# Side-chain replacements in a minibinder against a sigma-70 region 4 protein

Target, a bacterial RNA polymerase sigma-70 region 4 domain-containing protein: MLDCLVEKSCSVEESLIKTQIHADLSLLIEELPDSQKEVLRMRLFQDMSFKEIGDHTGVSINTALGRMRYAVINLRKMIEERNLIFTQ

Starting minibinder, 78 residues: MSAAERRIRRRIRRRARALRRLVRRSGSPHAARIMHIIRIAERQPDRQALTILGVLSYLYALTEEDEAAENAADDAED

Structure prediction before any mutation:
């Protein structure tokens, strides 16, 4: 009845999801303007505060925050335009 | 596992927990799919997990700010 076959099917779906989602987001991040991409990477991967990002990149905290905001807006727009996360 | 790896994994778990709360409050028609993605992402290697959870967290944080502003306007109806 519902058993190992259902779990096998879910495992295959999970493999496709993890491969596609990470690949799609990585591609979109690479398409960001360099200043936005830099701030996004420092925040997400290095866990830097926006003050630390500003100090590191030579800009004000408000400029770093603005770059992050525009990075997120651009990512949302691209995701929606390409139907990435929500397709199927 | 090294101390540095344990710190990264704790950060991933914290982000996943926070993102689940945001998604539940969002009312998104995609909530079930996002919850599934969070579960998968939390089990991925550090870089992949941080990418997926980080991007989604900021996408949902921006939406939550918009909703909070709308709710505040409703609450201020005198």
């Amino acid at each position: 009845m519902l058993d190992c076959l259902v779990e096998k099917s879910c495992s295959v779906e999970e493999s496709l999801i993890k491969t596609q989602i990470h690949a799609d987001l990585s591609l979109l991040i690479e398409e960001l303007p360099d200043s936005q991409k830099e701030v996004l990477r420092m925040r997400l991967f290095q866990d830097m505060s926006f003050k630390e990002i500003g100090d590191h990149t030579g800009v004000s905290i408000n400029t770093a925050l603005g770059r992050m905001r525009y990075a997120v807006i651009n990512l949302r727009k691209m995701i929606e335009e390409r139907n990435l996360i929500f397709t199927q | 596992m090294s101390a540095a790896e344990r710190r990264i994994r704790r950060r991933i778990r914290r982000r996943a927990r926070a993102l689940r709360r945001l998604v539940r409050r969002s009312g998104s028609p995609h909530a079930a799919r996002i919850m599934h993605i969070i579960r998968i992402a939390e089990r991925q290697p550090d870089r992949q997990a941080l990418t997926i959870l980080g991007v989604l967290s900021y996408l949902y944080a921006l939406t939550e700010e918009d909703e909070a502003a709308e709710n505040a306007a409703d609450d201020a109806e005198d």

The site is mostly helical. The binder's second helix lies against target Glu14, Ile17, Lys18 and Ile21 and reaches a loop carrying target Ile85 and Phe86. Its third helix crosses a largely hydrophobic surface that includes target Leu25, Leu44, Phe45, Met68, Val72 and Leu75, and its first helix forms a salt bridge with target Asp47.

All structures and binding effects here are computed rather than measured, so they may be mistaken.

## The loop beside target Phe86

Replacing His30 with Ser in the binder is predicted to leave binding about as it is. His30 sits in the loop before the second helix and rests against target Phe86, whereas the small serine only grazes target Gln88. Elsewhere, binder Arg43 gains a salt bridge with target Glu14. Either the ring contact is worth little or the new bridge offsets its loss. The starting design remains the running best.

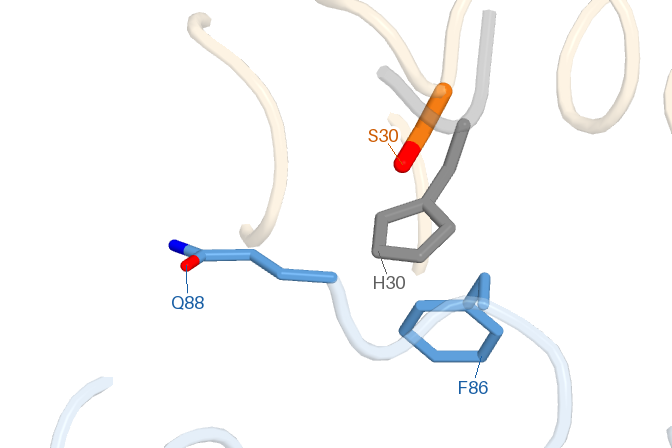
His30 to Ser near target Phe86 and Gln88, with the old side chain gray, the new one orange and target residues blue. In every panel, a dashed line is a polar contact in that particular model; the description keeps to bonds found in a majority of the models.

## The second and third helices

The predicted affinity of the Thr51 to Ile mutant comes out far behind the running best. Thr51, in the third helix, lies against target His22 and Phe45, and isoleucine keeps only Phe45. New contacts elsewhere (binder Arg43, Leu62 and Glu70 with target Glu14, Val72 and Arg69, respectively) do not compensate. Both side chains are beta-branched, so threonine's smaller size or its hydroxyl probably matters.

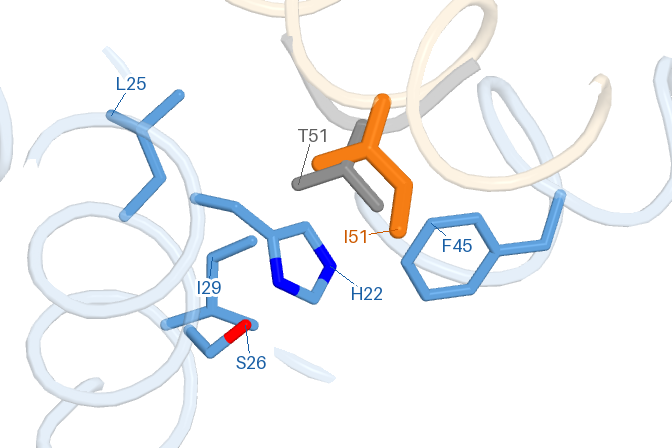
Thr51 to Ile, with target His22, Leu25, Ser26, Ile29 and Phe45.

Gly54 to Met seems to diminish modelled affinity sharply. Gly54, one turn further along, just brushes target Leu44, and the methionine mutant cannot be placed reliably on the target. The helix may pass too close here to accommodate a long side chain.

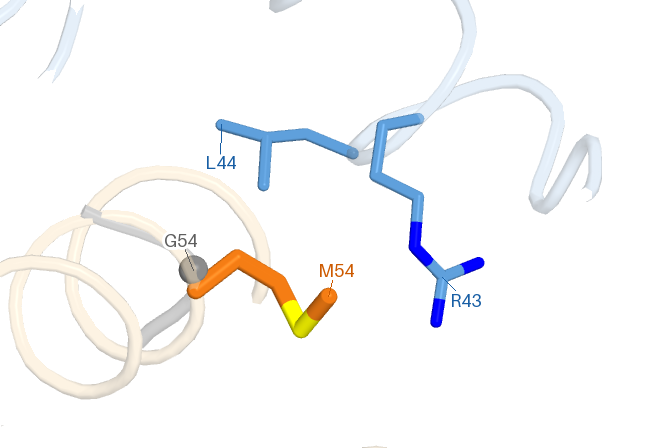
Gly54 to Met, with target Arg43 and Leu44.

The Gly54 to Ser change is predicted to hurt binding badly. The light touch on target Leu44 gives way to an uncertain binding mode. Since even serine is costly, the likeliest reading is that this spot has almost no room for a side chain.

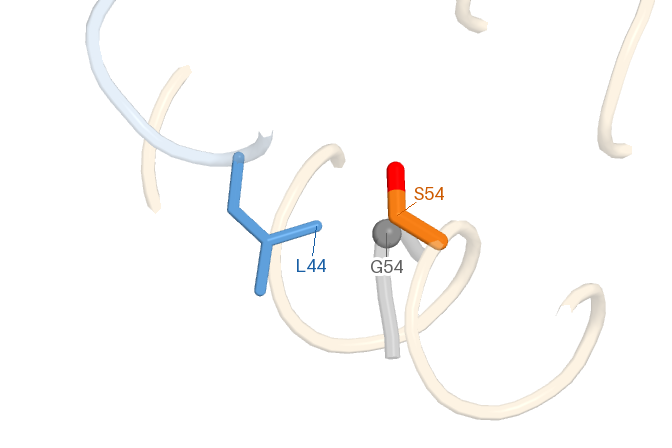
Gly54 to Ser beside target Leu44.

The Ile37 to Leu mutant is expected to be a much weaker binder than the running best. Ile37, in the second helix, sits firmly on target Ile21, which leucine hardly reaches. Binder Ile34 also loses target Phe86, and binder Ile40 loses target Ile17. Leucine matches isoleucine in size and is similarly hydrophobic, so the position of the branch appears to help seat this whole helix face.

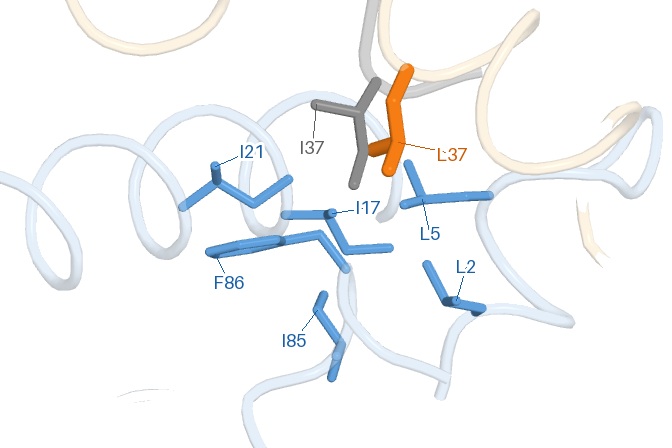
Ile37 to Leu, with target Ile17, Ile21, Ile85 and Phe86.

Replacing Arg47 with Trp in the binder weakens predicted binding. Both residues lean on target Phe45 from the start of the third helix, so the contacts do not explain the drop. Arginine's charge or flexibility may contribute.

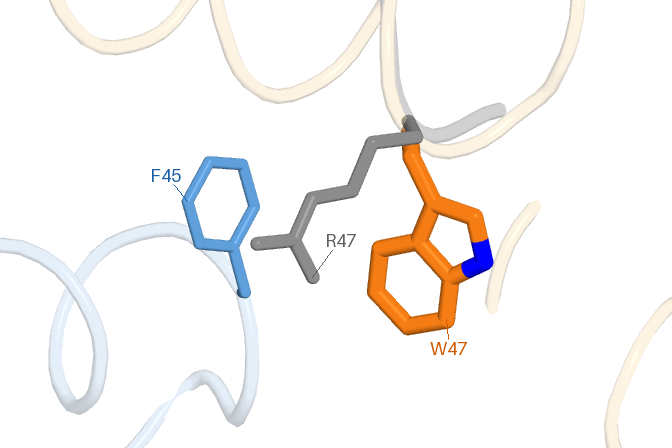
Arg47 to Trp beside target Phe45.

The computed affinity of the Thr51 to Asn mutant falls far behind the running best. Where threonine meets target His22 and Phe45, asparagine yields no dependable arrangement. Polarity alone apparently does not suffice, and with the isoleucine result this suggests a need for threonine's particular shape.

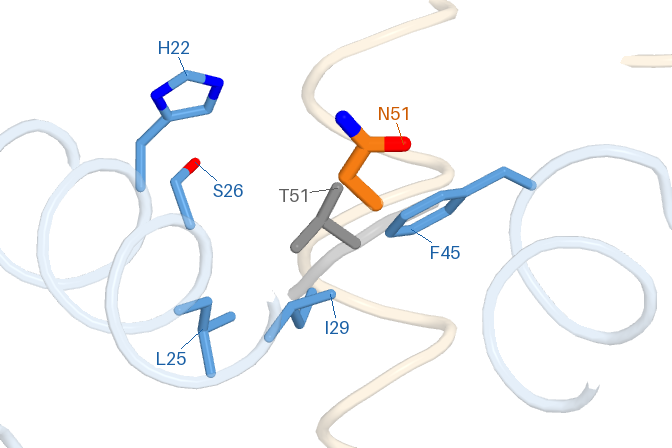
Thr51 to Asn, with target His22, Leu25, Ser26, Ile29 and Phe45.

Tyr58 to Arg seems to cut predicted affinity severely. Tyr58, in the third helix, hydrogen bonds to target Arg43 and nestles among that residue, Leu44, Met68 and Val72. The arginine mutant has no trustworthy bound structure, plausibly because it brings a positive charge into a hydrophobic patch beside another arginine.

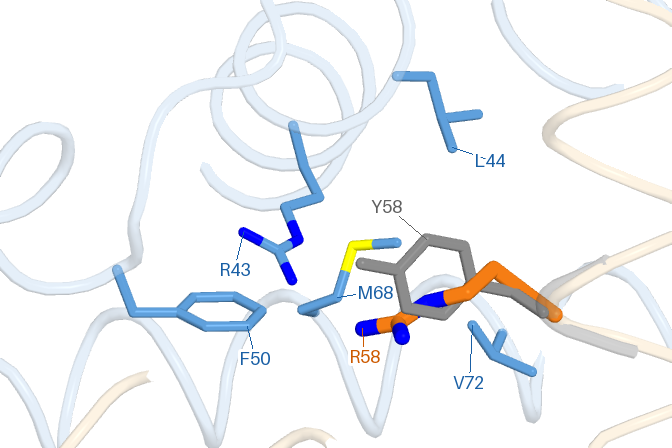
Tyr58 to Arg, with target Arg43, Leu44, Phe50, Met68 and Val72.

The Thr51 to Tyr change greatly hurts modelled binding. The complex becomes too uncertain to say what replaces the contacts with target His22 and Phase45. Tyrosine keeps a hydroxyl but holds it at the end of a large ring. All three replacements here are bigger than threonine, which fits a tight space.

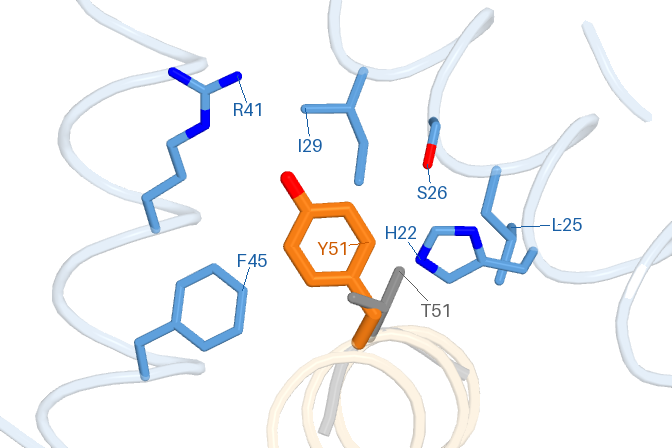
Thr51 to Tyr, with target His22, Leu25, Ile29, Arg41 and Phe45.

The Tyr58 to Ile mutant is predicted to be a weaker binder than the running best. Isoleucine still touches target Leu44, Met68 and Val72, and binder Tyr60 picks up target Phe86, but both the hydrogen bond and the packing with target Arg43 disappear. Keeping the hydrophobic contacts may be why this costs less than arginine does.

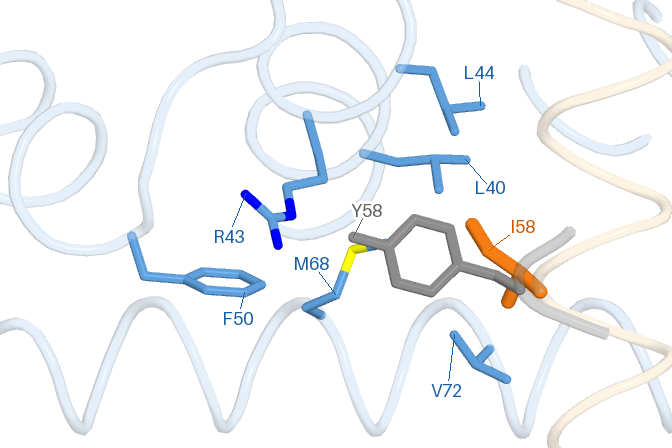
Tyr58 to Ile, with target Arg43, Leu44, Met68 and Val72.

Replacing Val55 with Ala in the binder is expected to weaken binding drastically. Val55 reaches from the third helix to target Leu25 and Leu75, and with alanine no convincing complex emerges. Alanine suits helices well, so the likelier problem is a gap left in the hydrophobic packing.

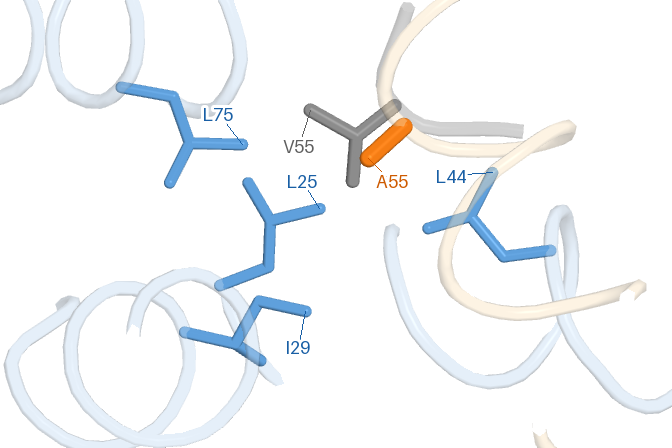
Val55 to Ala, with target Leu25, Ile29, Leu44 and Leu75.

## The third and fourth helices

The predicted affinity of the Glu67 to Phe mutant comes out ahead of the running best. Glu67, in the fourth helix, has no lasting contact with the target, while phenylalanine settles against target Phe50, Met68 and Arg69. Binder Asn71 also meets target Phe50, and binder Arg33 packs against target Ile85. Covering more hydrophobic surface seems to outweigh bringing binder Asp74 near the like charge of target Asp47. This mutant becomes the running best, and Phe67 is carried forward.

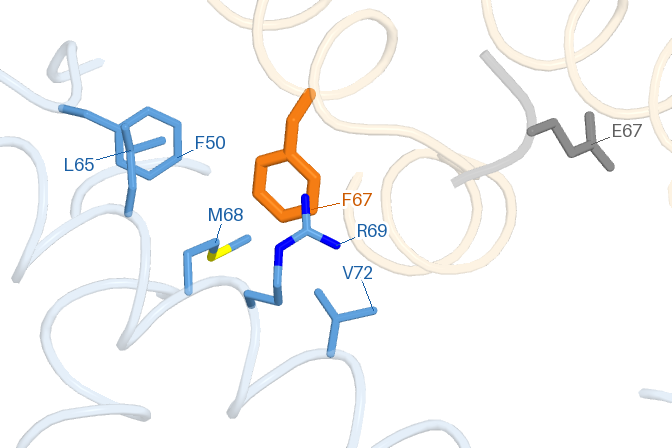
Glu67 to Phe, with the old binder laid onto the new pose beside target Phe50, Leu65, Met68, Arg69 and Val72.

Val55 to Glu seems to diminish computed affinity steeply. Valine's fit against target Leu25 and Leu75 is replaced by no reliable binding mode. Burying a carboxylate among leucines is generally expensive, and together with alanine this suggests that the position needs nonpolar bulk.

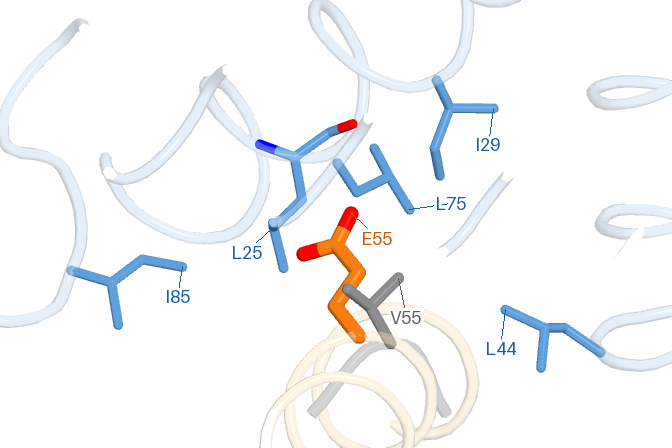
Val55 to Glu, with the mutant laid onto the earlier design's pose beside target Leu25, Ile29, Leu44 and Leu75.

The Tyr58 to Ile change, now alongside Phe67, hurts predicted binding heavily. Isoleucine contacts target Leu40, Leu44, Met68 and Val72 but loses target Arg43, and the binder shifts. Binder Ile37 and Leu56 move onto target Phe86, while binder His30, His36 and Arg47 lose target Phe86, Glu14 and Phe45, respectively. The penalty is larger than before, so a replacement's cost can depend on the rest of the sequence.

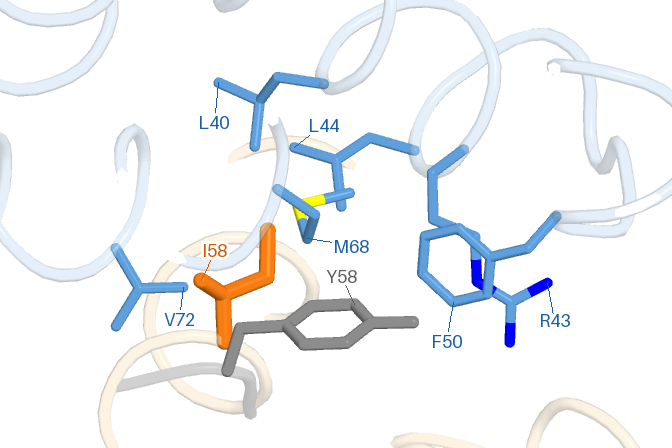
Tyr58 to Ile, with target Leu40, Arg43, Leu44, Phe50, Met68 and Val72.

The Tyr58 to Arg mutant, also carrying Phe67, is modelled as a far weaker binder than the running best. Without tyrosine's ring and its hydrogen bond to target Arg43, the binder's placement is again unresolved. The added packing nearby apparently cannot make up for it.

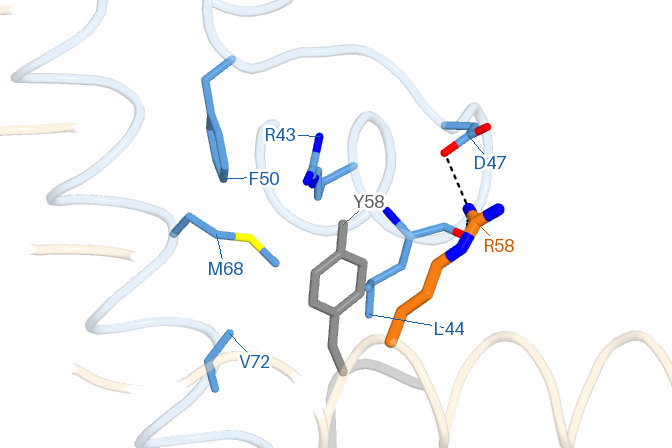
Tyr58 to Arg, with target Arg43, Leu44, Asp47, Met68 and Val72.

## The first and second helices

Replacing Ile12 with Val in the binder greatly strengthens predicted binding. Neither residue makes a persistent target contact from this spot in the first helix, so the effect looks indirect. Binder Arg43 gains a salt bridge with target Glu14, and binder Gln44 hydrogen bonds to the backbone of target Ser11 and touches target Ser15. Binder Arg15 no longer sits near the like charge of target Arg43, although binder Arg11 and Arg33 lose their packing against target Asp47 and Ile85.

Trimming one carbon may let the binder's helices settle differently, but the contacts do not establish how. Val12 joins Phe67 in the running best.

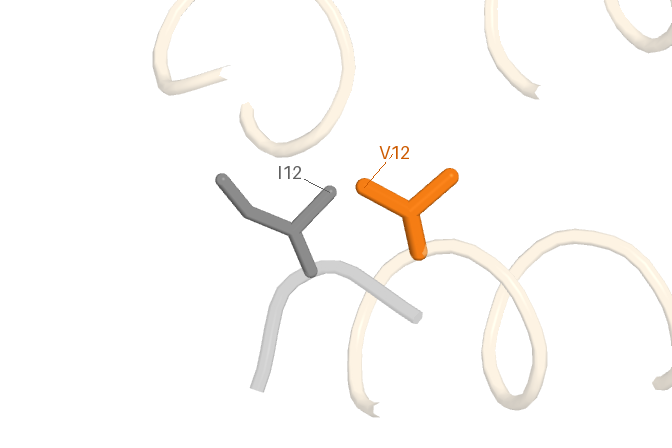
Ile12 to Val, with no target residue close enough to be drawn.

The expected affinity of the Ile34 to Met mutant comes out far behind the running best. Ile34, in the second helix, presses against target Phe86, which methionine only skims. Binder His30 loses that ring too, and binder Gln44 loses target Ser11 and Ser15. New packing of binder Arg11 on target Asp47 and binder Asp75 on target Ser49 does not compensate. As at binder position 37, a rigid beta-branched side chain seems to seat the helix better.

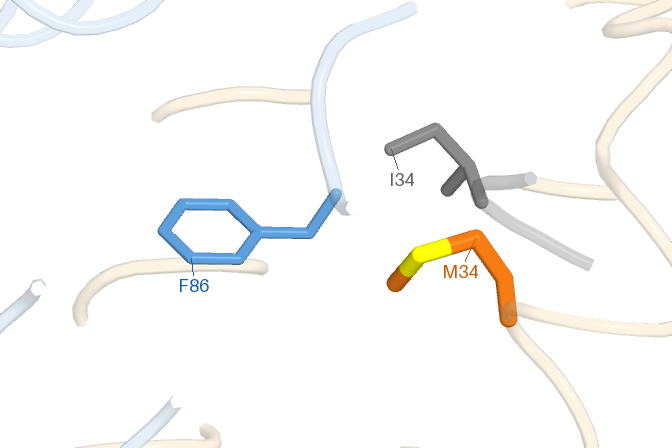
Ile34 to Met beside target Phe86.

## The whole interface

The best design overall carries Ile12 to Val and Glu67 to Phe, and is predicted to bind far better than the start, with a confidently modelled interface.

Its sequence: MSAAERRIRRRVRRRARALRRLVRRSGSPHAARIMHIIRIAERQPDRQALTILGVLSYLYALTEEDFAAENAADDAED

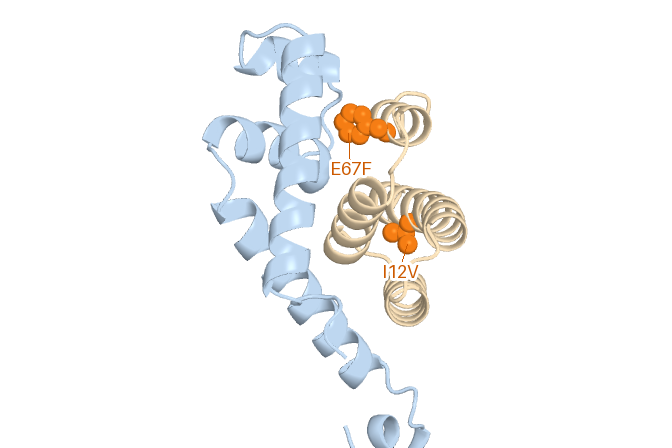
The final complex, with the target pale blue, the binder pale orange and the changed side chains, Val12 and Phe67, as orange spheres.

The predictions favor a closely fitted third helix in the binder. That means compact Thr51 against target His22 and Phe45, side-chain-free Gly54, nonpolar Val55 against target Leu25, and Tyr58, which combines hydrophobic packing with a hydrogen bond to target Arg43. In the final model, binder Thr51 and Arg47 also hydrogen bond to the backbone of target Leu44, and Arg47 pairs with target Asp47, which may help explain the preference for both.

On either side, the predictions favor beta-branched binder Ile34 and Ile37 against target Phe86 and Ile21, and a hydrophobic ring at binder position 67 over target Met68 and Arg69. Away from the interface, they prefer valine to isoleucine at binder position 12, while loop position 30 tolerates serine. They argue against adding bulk at binder positions 51 and 54, shrinking 55, putting charge at 55 or 58, removing the ring at 58, using tryptophan at 47, or treating similar hydrophobic residues as interchangeable at 34 and 37.